# Antibody Fv variants against a bacterial acyl carrier protein

The target was a bacterial acyl carrier protein, one of a family of small proteins that carry growing acyl chains between enzymes. Its site was largely helical, running from Ser44 to Lys56 and on through Arg64 to Glu75, with nonpolar side chains set among charged ones.

Target sequence: MTRPVVTREDIFAVVKKNIATVIEGAEGLEVTETASMKDFGADSLEMVEVVSRSMKELRIKIPRTELSTVSNLKELVDIFEHFAAAA

Starting antibody Fv: VH: QVQLQQSGAELVRPGTSVKMSCKAAGYTFTSYLIGWIKQRPGHGLEWIGDISPKRGRTNYNEKFKVKATLTADTSSVTAYMQLSSLTSEDSAIYYCTRVDDYGRDYWGQGTLVTVSA VL: DIVMTQSPSSLAMSVGQKVTLSCKSSQSLIYSYDGKSYLAWYQQKPGQSPKMLVYFATNRFSGVPDRFIGSGSGTDFTLTISSVQAEDLADYFCQQGLADPWTFGAGTKLELK

A model of the two together, with the target as the first chain:
């Protein structure tokens, strides 16, 4: 039995959940792809934690340097999707 | 052997702009970020920003977001930094660096910028 | 911002002596995904650009002499030079690479007596 394919919807759902969990005050807010985590009041360490949890949960390994230049959630999800397909 | 060769020293007037270059050799240019670091004599090191030559995307230190513009040209294997609206506070040595998960493993020789009235 | 504090600010030593340099971060540098401390040490000799000595707190970079030993994890880090040589006259900087903005310590200046 091969592993299930991770869809873009799966990735976005995991990232949204971790935003709500990690970032104070983000629970219940609408999260769109054009948003950045800074729009929800995240500091840099909170943003790192959201990504770390999401990588663990999705079992997607992304080099730290690939994440350095991400400015919004669309770009973050795009990178997750790319590395999910390369796996 | 990884090499980052920076352009020569600049003597410029306040209020002008300067653009410096960082030519890479000895590795796959698109596999690493290029970062830029400011060092004033007797002061510490400040991170300006990083650029992904692969994606053309940048990540700036907020302090430098208006001051600095980073670009990269994969065909010439060269990264660039432009500093705008120069003041005496911009007089410094500027380094380009190759960036990996490890940190900044290779550094250029530095470009001295002197802003003088 | 993660504040990087280095001590001492300067230090004078004789050839052959053991040197221990301190770097402390205001927050843990452990990336929870991989468990590594994102801390690097750099050496800058007079008139030269910095060169990497140590990455991930403890790993010696290629070509760096065995006398340079990085240790520590989380928030407390040291760089040890087991037997200082004349060519070790330099400034030594630590940098965190975990979170924006990427910050450096103010450095430790190592001088020979």
């Amino acid at each position: 039995m091969t592993r299930p394919v991770v869809t873009r919807e799966d990735i976005f759902a995991v990232v949204k959940k971790n935003i709500a969990t990690v970032i104070e005050g983000a629970e219940g807010l609408e999260v769109t792809e054009t948003a950045s985590m800074k729009d929800f009041g995240a500091d840099s360490l909170e943003m790192v934690e959201v990504v770390s949890r999401s990588m663990k949960e999705l079992r997607i390994k992304i080099p730290r340097t690939e994440l350095s230049t991400v400015s919004n959630l669309k770009e973050l999800v795009d990178i997750f999707e790319h590395f999910a397909a390369a796996a | 052997q990884v090499q980052l060769q920076q352009s020569g020293a600049e003597l410029v007037r306040p209020g002008t702009s300067v653009k410096m270059s960082c030519k890479a050799a000895g590795y796959t240019f698109t596999s690493y970020l290029i970062g830029w670091i400011k060092q004033r004599p007797g002061h510490g090191l400040e991170w300006i920003g990083d650029i992904s030559p692969k994606r053309g995307r940048t990540n700036y230190n907020e302090k430098f977001k208006v001051k600095a513009t980073l670009t990269a040209d994969t065909s010439s294997v060269t990264a660039y930094m432009q500093l705008s609206s120069l003041t005496s506070e911009d007089s410094a040595i500027y380094y380009c660096t190759r960036v990996d998960d490890y940190g900044r493993d290779y550094w250029g020789q530095g470009t001295l910028v002197t802003v003088s009235a | 911002d993660i504040v990087m504090t280095q001590s001492p600010s300067s230090l004078a030593m004789s050839v052959g002596q053991k040197v221990t340099l301190s770097c402390k971060s205001s927050q843990s540098l452990i990336y929870s995904y991989d468990g590594k401390s994102y801390l690097a040490w750099y050496q800058q000799k007079p008139g030269q650009s910095p060169k990497m000595l140590v990455y991930f707190a403890t790993n010696r970079f290629s070509g760096v002499p065995d006398r340079f030993i990085g240790s520590g994890s989380g928030t407390d880090f040291t760089l040890t030079i087991s037997s200082v040589q004349a060519e070790d006259l330099a400034d030594y900087f630590c940098q965190q690479g975990l979170a924006d903005p990427w910050t450096f310590g103010a450095g430790t200046k190592l001088e020979l007596k």

Residues were numbered sequentially along each chain, not by an antibody scheme. All structures and binding effects were computed, and however plausible, none was measured.

In the starting design, light-chain CDR-L1 and CDR-L3 covered target Ser44 to Lys56 and reached Arg64. Heavy-chain CDR-H2 and CDR-H3 met the stretch from target Arg64 to Glu75. This design was the first running best.

## 1. Light-chain G35E/D100P/W102Y

In the light chain, Gly35 had no stable target contact, the Asp100 backbone hydrogen-bonded to target Ser44, and Trp102 grazed target Arg64 and Ser68. The replacements were predicted to help binding greatly, and the variant became the running best.

Pro100 kept the backbone bond and added packing against Ser44, while Glu35 and Tyr102 only brushed target Lys56 and Ser68, respectively. Heavy-chain Glu62 gained a salt bridge to target Lys38, though some hydrogen bonds elsewhere were lost. Proline may have stiffened CDR-L3, but no replacement was tested alone.

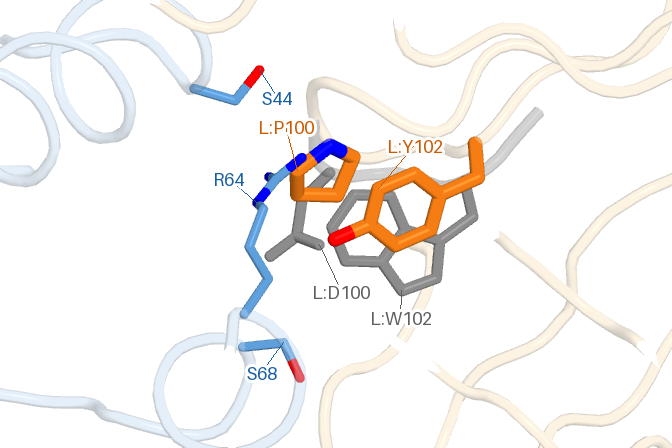
Light-chain D100P/W102Y near target Ser44, Arg64 and Ser68, with old side chains gray, new ones orange and target residues blue. The close-ups each come from a single predicted structure, whose polar contacts are dashed; only those that persist from model to model count as bonds in the text.

## 2. Heavy-chain N59W with light-chain Y31L

Heavy-chain Asn59 lay against target Ser68 and hydrogen-bonded to its backbone, while light-chain Tyr31 packed against target Val48, Ser52 and Arg64. The N59W/Y31L form was predicted to grip the target far less tightly and was discarded.

No reliable pose emerged. Tryptophan may have been too bulky, or leucine a poor substitute for a flat aromatic ring.

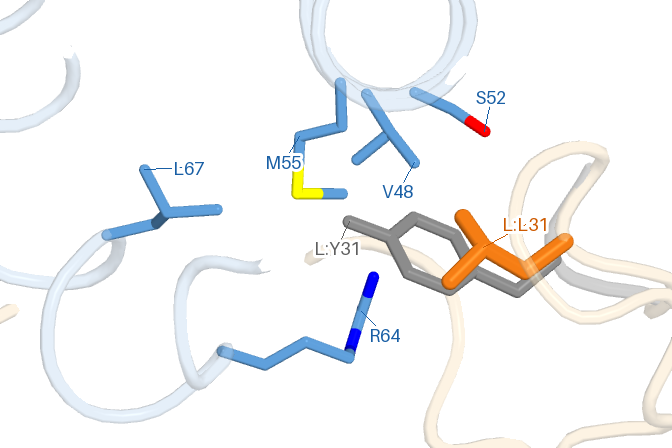
Light-chain Y31L with target Val48, Ser52, Met55, Arg64 and Leu67.

## 3. Light-chain Y33Q/G97E

Light-chain Tyr33 rested on target Ser52, Met55, Lys56 and Lys61, with a backbone hydrogen bond to Ser52. The light-chain Gly97 backbone bonded to target Arg64. With Y33Q/G97E in place, the binder fell far below the running best in predicted binding.

Glu97 kept the backbone bond, but Gln33 retained only the Met55 contact. The salt bridge from heavy-chain Lys54 to target Glu66 also disappeared. Losing the ring's broad packing surface probably contributed.

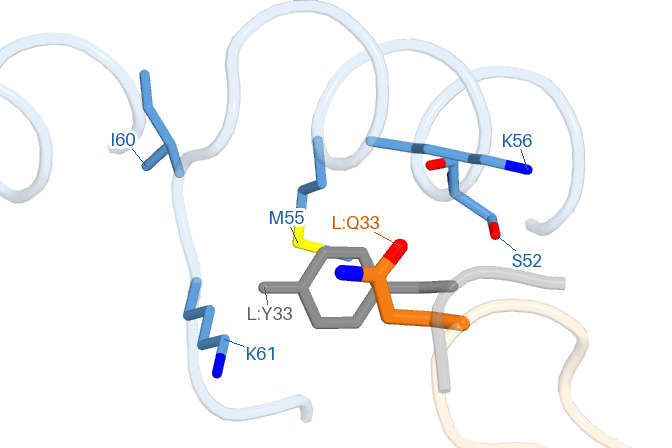
Light-chain Y33Q with target Ser52, Met55, Lys56, Ile60 and Lys61.

## 4. Heavy-chain L33S with light-chain Y33Q/L98Y

Heavy-chain Leu33 packed against target Thr65, and light-chain Tyr33 spanned target Ser52, Met55, Lys56 and Lys61. Light-chain Leu98 touched target Val48 and bonded through its backbone to Arg64. Modelling indicated severely impaired binding.

The complex could not be placed with confidence. All three replacements altered packing side chains, so the cost could not be apportioned.

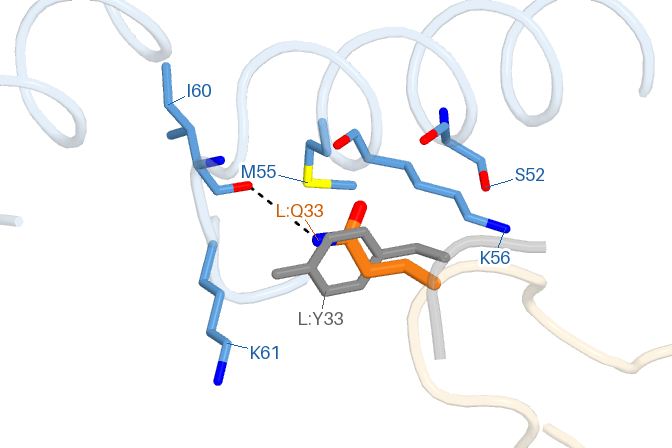
Light-chain Y33Q beside target Ser52, Met55, Lys56, Ile60 and Lys61.

## 5. Light-chain Y31V/P100Y

Light-chain Tyr31 contacted target Val48, Ser52 and Arg64, and light-chain Pro100 sat against target Ser44. This pair of replacements was predicted to hurt binding badly.

No dependable pose was found. Valine was probably too short to cover the ring's contacts, and removing proline may have loosened CDR-L3.

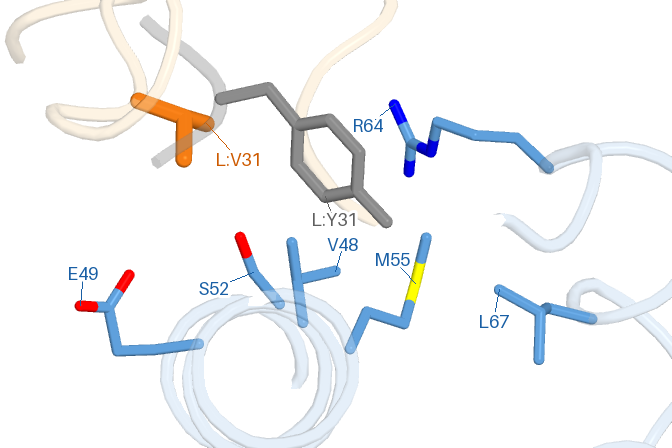
Light-chain Y31V, overlaid on the earlier design's pose, with target Val48, Ser52, Met55 and Arg64.

## 6. Heavy-chain D101L with light-chain Y33G

Heavy-chain Asp101 packed against target Pro63 and Arg64 and hydrogen-bonded to the backbone of Arg64 and Thr65. Light-chain Tyr33 covered target Met55 and its neighbors. The D101L/Y33G form had a far weaker predicted grip.

Its placement was uncertain. Leucine cannot accept hydrogen bonds with its side chain as aspartate does, and glycine offers no side chain for packing, so either could have been responsible.

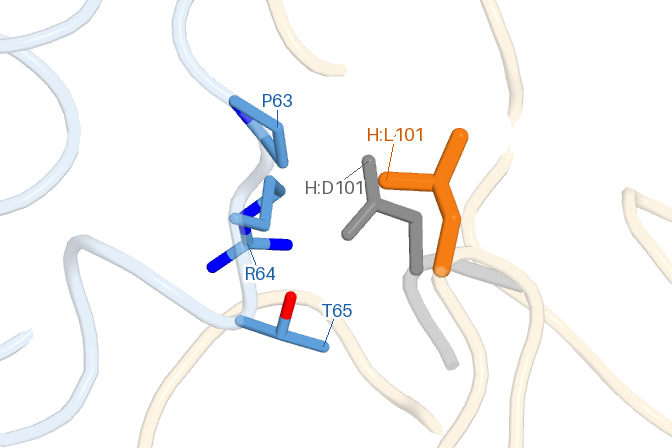
Heavy-chain D101L, overlaid on the earlier design's pose, with target Pro63, Arg64 and Thr65.

## 7. Heavy-chain R57L with light-chain S32R/L98Y

Heavy-chain Arg57 touched target Thr69 and formed a salt bridge with Glu75. In the light chain, Ser32 hydrogen-bonded to target Glu49 and Ser52, and Leu98 contacted target Val48 and Arg64. With these replacements, the binder was predicted to underperform the running best by a wide margin.

No credible pose resulted. Arg32 may have brought unwelcome positive charge near target Arg53, although L98Y had also featured in unfavorable variant 4.

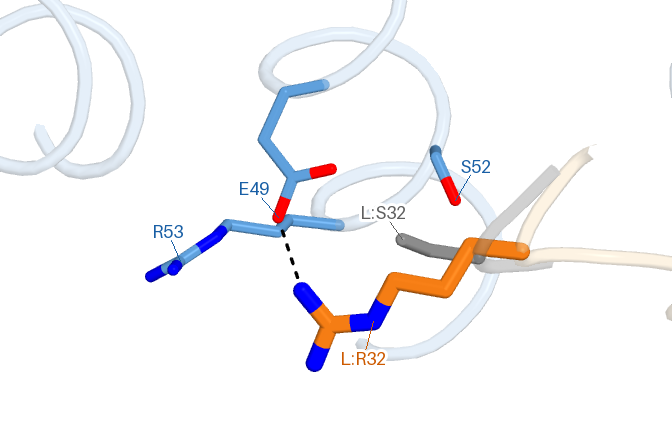
Light-chain S32R with target Glu49, Ser52 and Arg53.

## 8. Heavy-chain K54Y with light-chain Y33I/L98R

Heavy-chain Lys54 formed a salt bridge with target Glu66. Light-chain Tyr33 lay across target Ser52, Met55, Lys56 and Lys61, and light-chain Leu98 met target Val48 and Arg64. The computed result was greatly impaired binding.

The pose was unresolved. The variant removed a charge pair and a ring and introduced arginine near target Arg64, each a plausible liability.

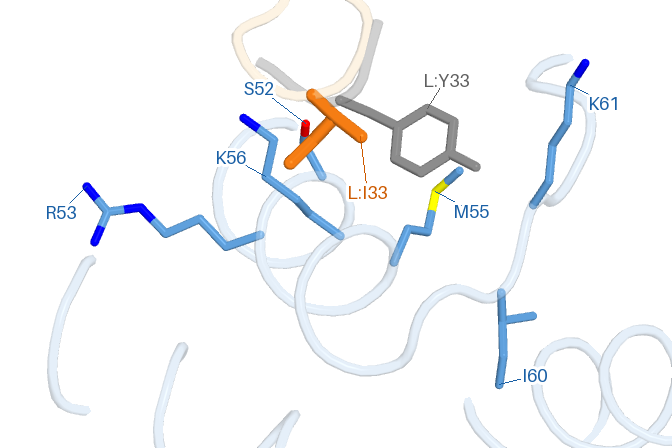
Light-chain Y33I, overlaid on the earlier design's pose, with target Ser52, Met55, Lys56 and Lys61.

## 9. Heavy-chain N59I with light-chain S32F

Heavy-chain Asn59 hydrogen-bonded to the target Ser68 backbone, and light-chain Ser32 to target Glu49 and Ser52. The replacements left predicted binding about the same, and the running best was retained.

Ile59 only skimmed target Ser68 and Thr69, whereas Phe32 packed against target Ser52, Arg53 and Lys56. Light-chain Tyr33 lost its backbone bond to Ser52. New packing may have offset the lost hydrogen bonds.

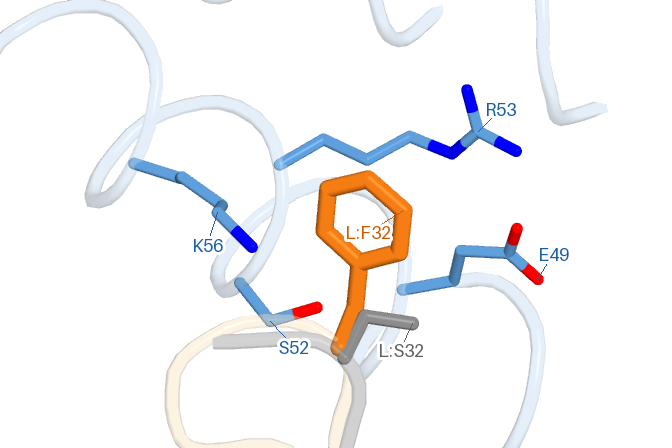
Light-chain S32F with target Glu49, Ser52, Arg53 and Lys56.

## 10. Heavy-chain R57T/D101W

In the heavy chain, Arg57 paired with target Glu75, and Asp101 bonded to the backbone of target Arg64 and Thr65. The R57T/D101W form was expected to hold the target much less tightly.

No trustworthy pose was obtained. As in variant 6, a larger, hydrophobic side chain had displaced an aspartate suited to the target backbone, though R57T may also have contributed.

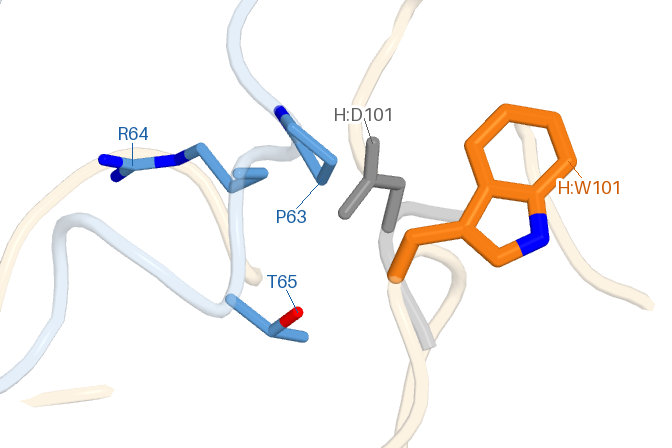
Heavy-chain D101W with target Pro63, Arg64 and Thr65.

## 11. Light-chain Y33R/Y38F

Light-chain Tyr33 packed against target Ser52, Met55, Lys56 and Lys61, and light-chain Tyr38 against target Arg64. With Y33R/Y38F in place, the modelled binder lagged far behind the running best.

It had no well-defined pose. Arginine between two target lysines would probably be repelled, but a role for the missing Tyr38 hydroxyl could not be excluded.

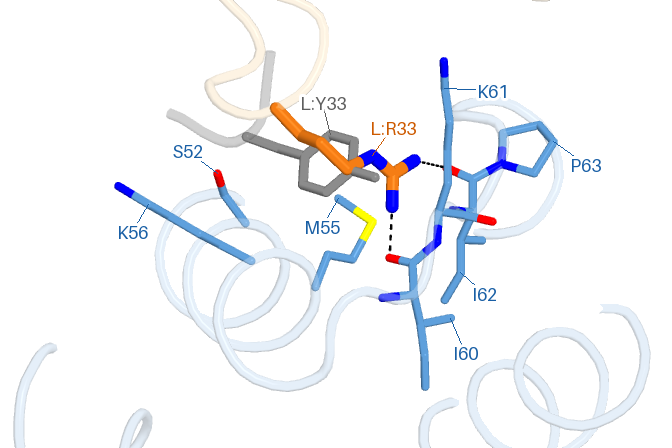
Light-chain Y33R with target Ser52, Met55, Lys56 and Lys61.

## 12. Heavy-chain V99Y/D101L with light-chain G97N

Heavy-chain Val99 grazed target Thr65, heavy-chain Asp101 bonded to the target Arg64 and Thr65 backbone, and light-chain Gly97 made a backbone bond to Arg64. The prediction was sharply impaired binding.

No convincing pose was found. Larger side chains may have crowded this region, and the aspartate's hydrogen-bonding group was again absent.

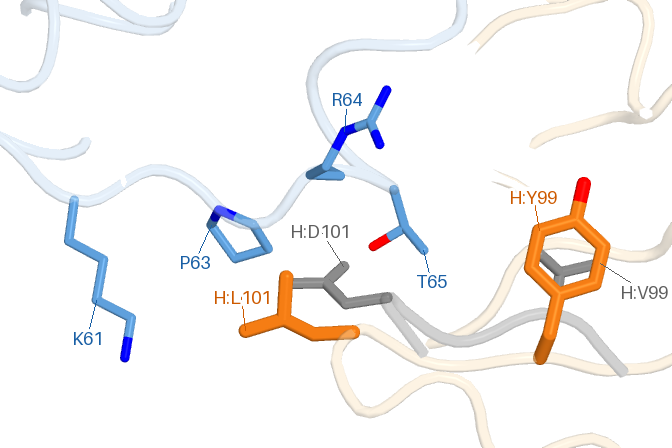
Heavy-chain V99Y/D101L, overlaid on the earlier design's pose, with target Lys61, Pro63, Arg64 and Thr65.

## 13. Heavy-chain S52H with light-chain Y31L/A99H

Heavy-chain Ser52 lightly touched target Thr69. Light-chain Tyr31 packed against target Val48, Ser52 and Arg64, and light-chain Ala99 against target Ser44 and Leu45. These replacements were predicted to harm binding substantially.

The pose could not be established. Position 31 again lacked its ring, and the histidines may not have fitted where small residues had been.

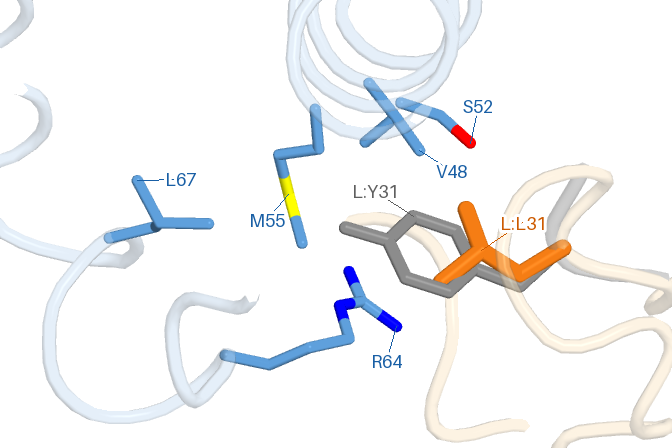
Light-chain Y31L, overlaid on the earlier design's pose, with target Val48, Ser52, Met55 and Arg64.

## 14. Light-chain Y38A/P100H/Y102H

In the light chain, Tyr38 lay against target Arg64, Pro100 against target Ser44, and Tyr102 just reached target Ser68. This form was predicted to grip far more weakly.

No reliable placement emerged. Alanine could hardly support Arg64 as a ring did, and the proline was lost as in variant 5, but neither effect was isolated.

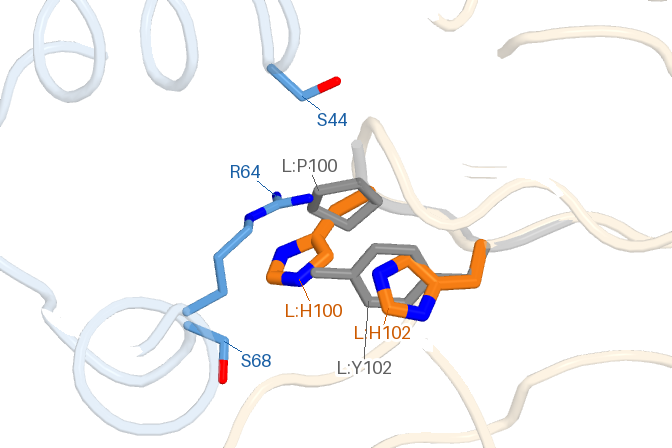
Light-chain P100H/Y102H, overlaid on the earlier design's pose, with target Ser44, Arg64 and Ser68.

## 15. Heavy-chain T58A with light-chain Y31F

Heavy-chain Thr58 brushed target Thr69, and light-chain Tyr31 contacted target Val48, Ser52 and Arg64. With T58A/Y31F in place, the binder was predicted to outperform the running best, and it was carried forward.

Ala58 remained marginal, while Phe31 kept the ring's contacts and added target Met55. Heavy-chain Arg55 gained a hydrogen bond to target Thr69 and a salt bridge to Glu75, and light-chain Ser32 traded its side-chain bond from target Glu49 to Ser52. A ring without a hydroxyl may have suited this partly nonpolar patch, although T58A could share the credit.

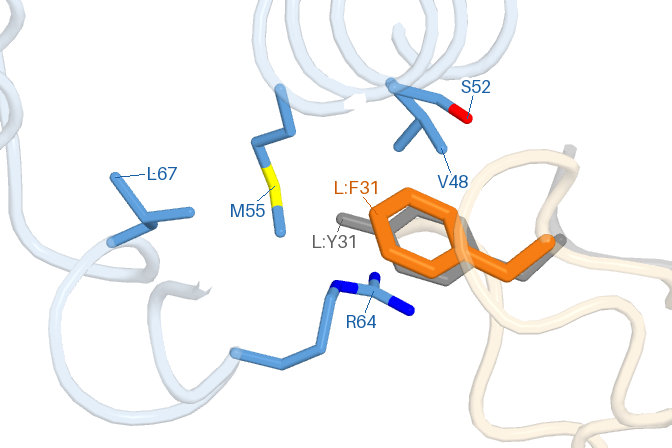
Light-chain Y31F with target Val48, Ser52, Met55, Arg64 and Leu67.

## 16. Light-chain Y38W

Light-chain Tyr38 packed against target Arg64. Modelling of Y38W gave strongly impaired binding, and it was not kept.

The binder adopted a different pose, with Trp38 against target Met1, Thr2 and Arg3. The larger indole probably did not fit beside Arg64 in the original arrangement.

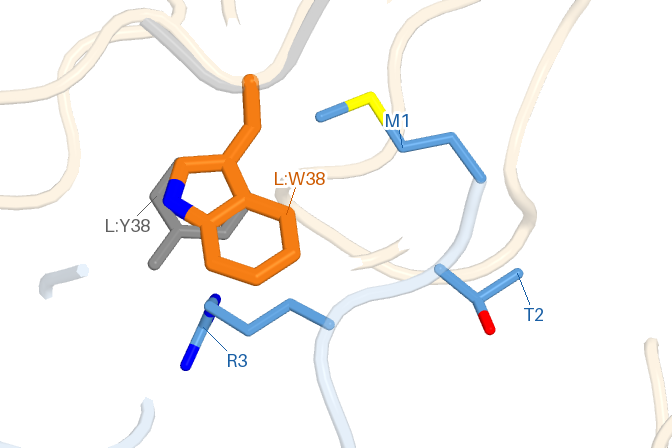
Light-chain Y38W, with the old binder overlaid on the new pose, beside target Met1, Thr2 and Arg3.

## 17. Heavy-chain R57S

Heavy-chain Arg57 packed against target Thr69, hydrogen-bonded to Ser71 and formed a salt bridge with Glu75. The replacement was predicted to help binding, and the variant became the running best.

Ser57 hydrogen-bonded to Thr69, while heavy-chain Arg55 lost its bond to that residue but kept its salt bridge to Glu75. That bridge may have made a second arginine dispensable. Leucine and threonine at position 57 had been tried only with other replacements, before Arg55 paired with Glu75.

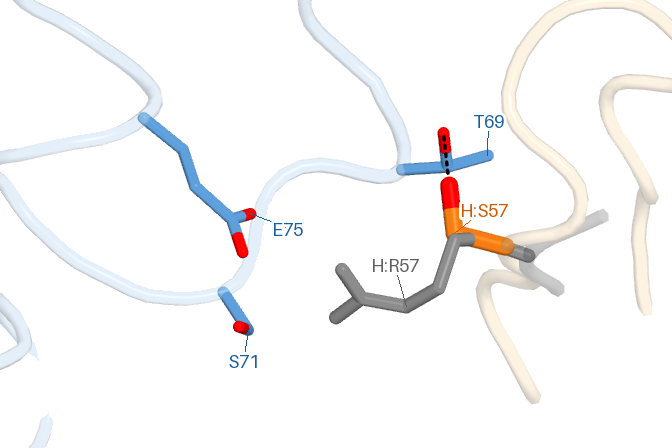
Heavy-chain R57S with target Thr69, Ser71 and Glu75.

## Final design and target preferences

Variant 17 was the overall best, combining heavy-chain R57S/T58A with light-chain Y31F/G35E/D100P/W102Y. Its predicted binding was far better than that of the starting design, and its interface was modelled with confidence.

Final sequence: VH: QVQLQQSGAELVRPGTSVKMSCKAAGYTFTSYLIGWIKQRPGHGLEWIGDISPKRGSANYNEKFKVKATLTADTSSVTAYMQLSSLTSEDSAIYYCTRVDDYGRDYWGQGTLVTVSA VL: DIVMTQSPSSLAMSVGQKVTLSCKSSQSLIFSYDEKSYLAWYQQKPGQSPKMLVYFATNRFSGVPDRFIGSGSGTDFTLTISSVQAEDLADYFCQQGLAPPYTFGAGTKLELK

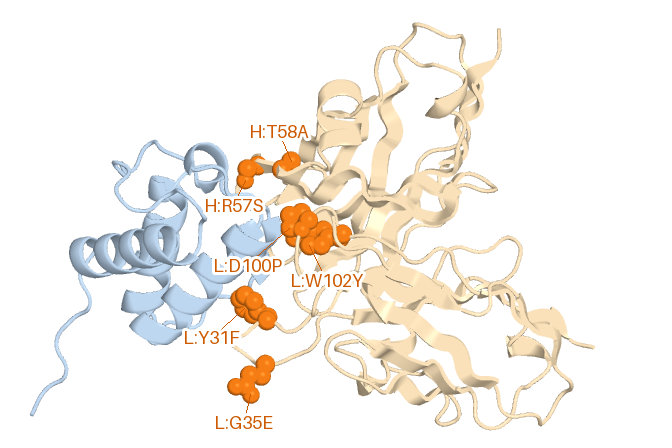
The final complex, with the target pale blue, the binder pale orange and side chains differing from the start as orange spheres.

In the light chain, the predictions favored aromatic rings at positions 31 and 33: phenylalanine over target Val48, Ser52, Met55 and Arg64, and tyrosine against target Met55, Lys56 and Lys61. They also favored Tyr38 beside target Arg64. In CDR-L3, they supported keeping Gly97 and Leu98, whose backbones bonded to Arg64, and compact Ala99 and Pro100 against target Ser44.

In the heavy chain, they favored Asp101 as a small hydrogen-bond acceptor for the backbone of target Arg64 and Thr65. The best design set positive Lys54 and Arg55 against target Glu66 and Glu75, with a small, polar Ser57 at target Thr69. Heavy-chain Lys65 remained near target Lys38, a possible repulsion that went untested.

The predictions disfavored non-aromatic residues at light-chain 31 and 33, tryptophan at light-chain 38, arginine near the target's basic residues, and hydrophobic bulk at heavy-chain 101. Only light-chain Y38W and heavy-chain R57S were tested alone, so the other preferences remained inferences from combined replacements.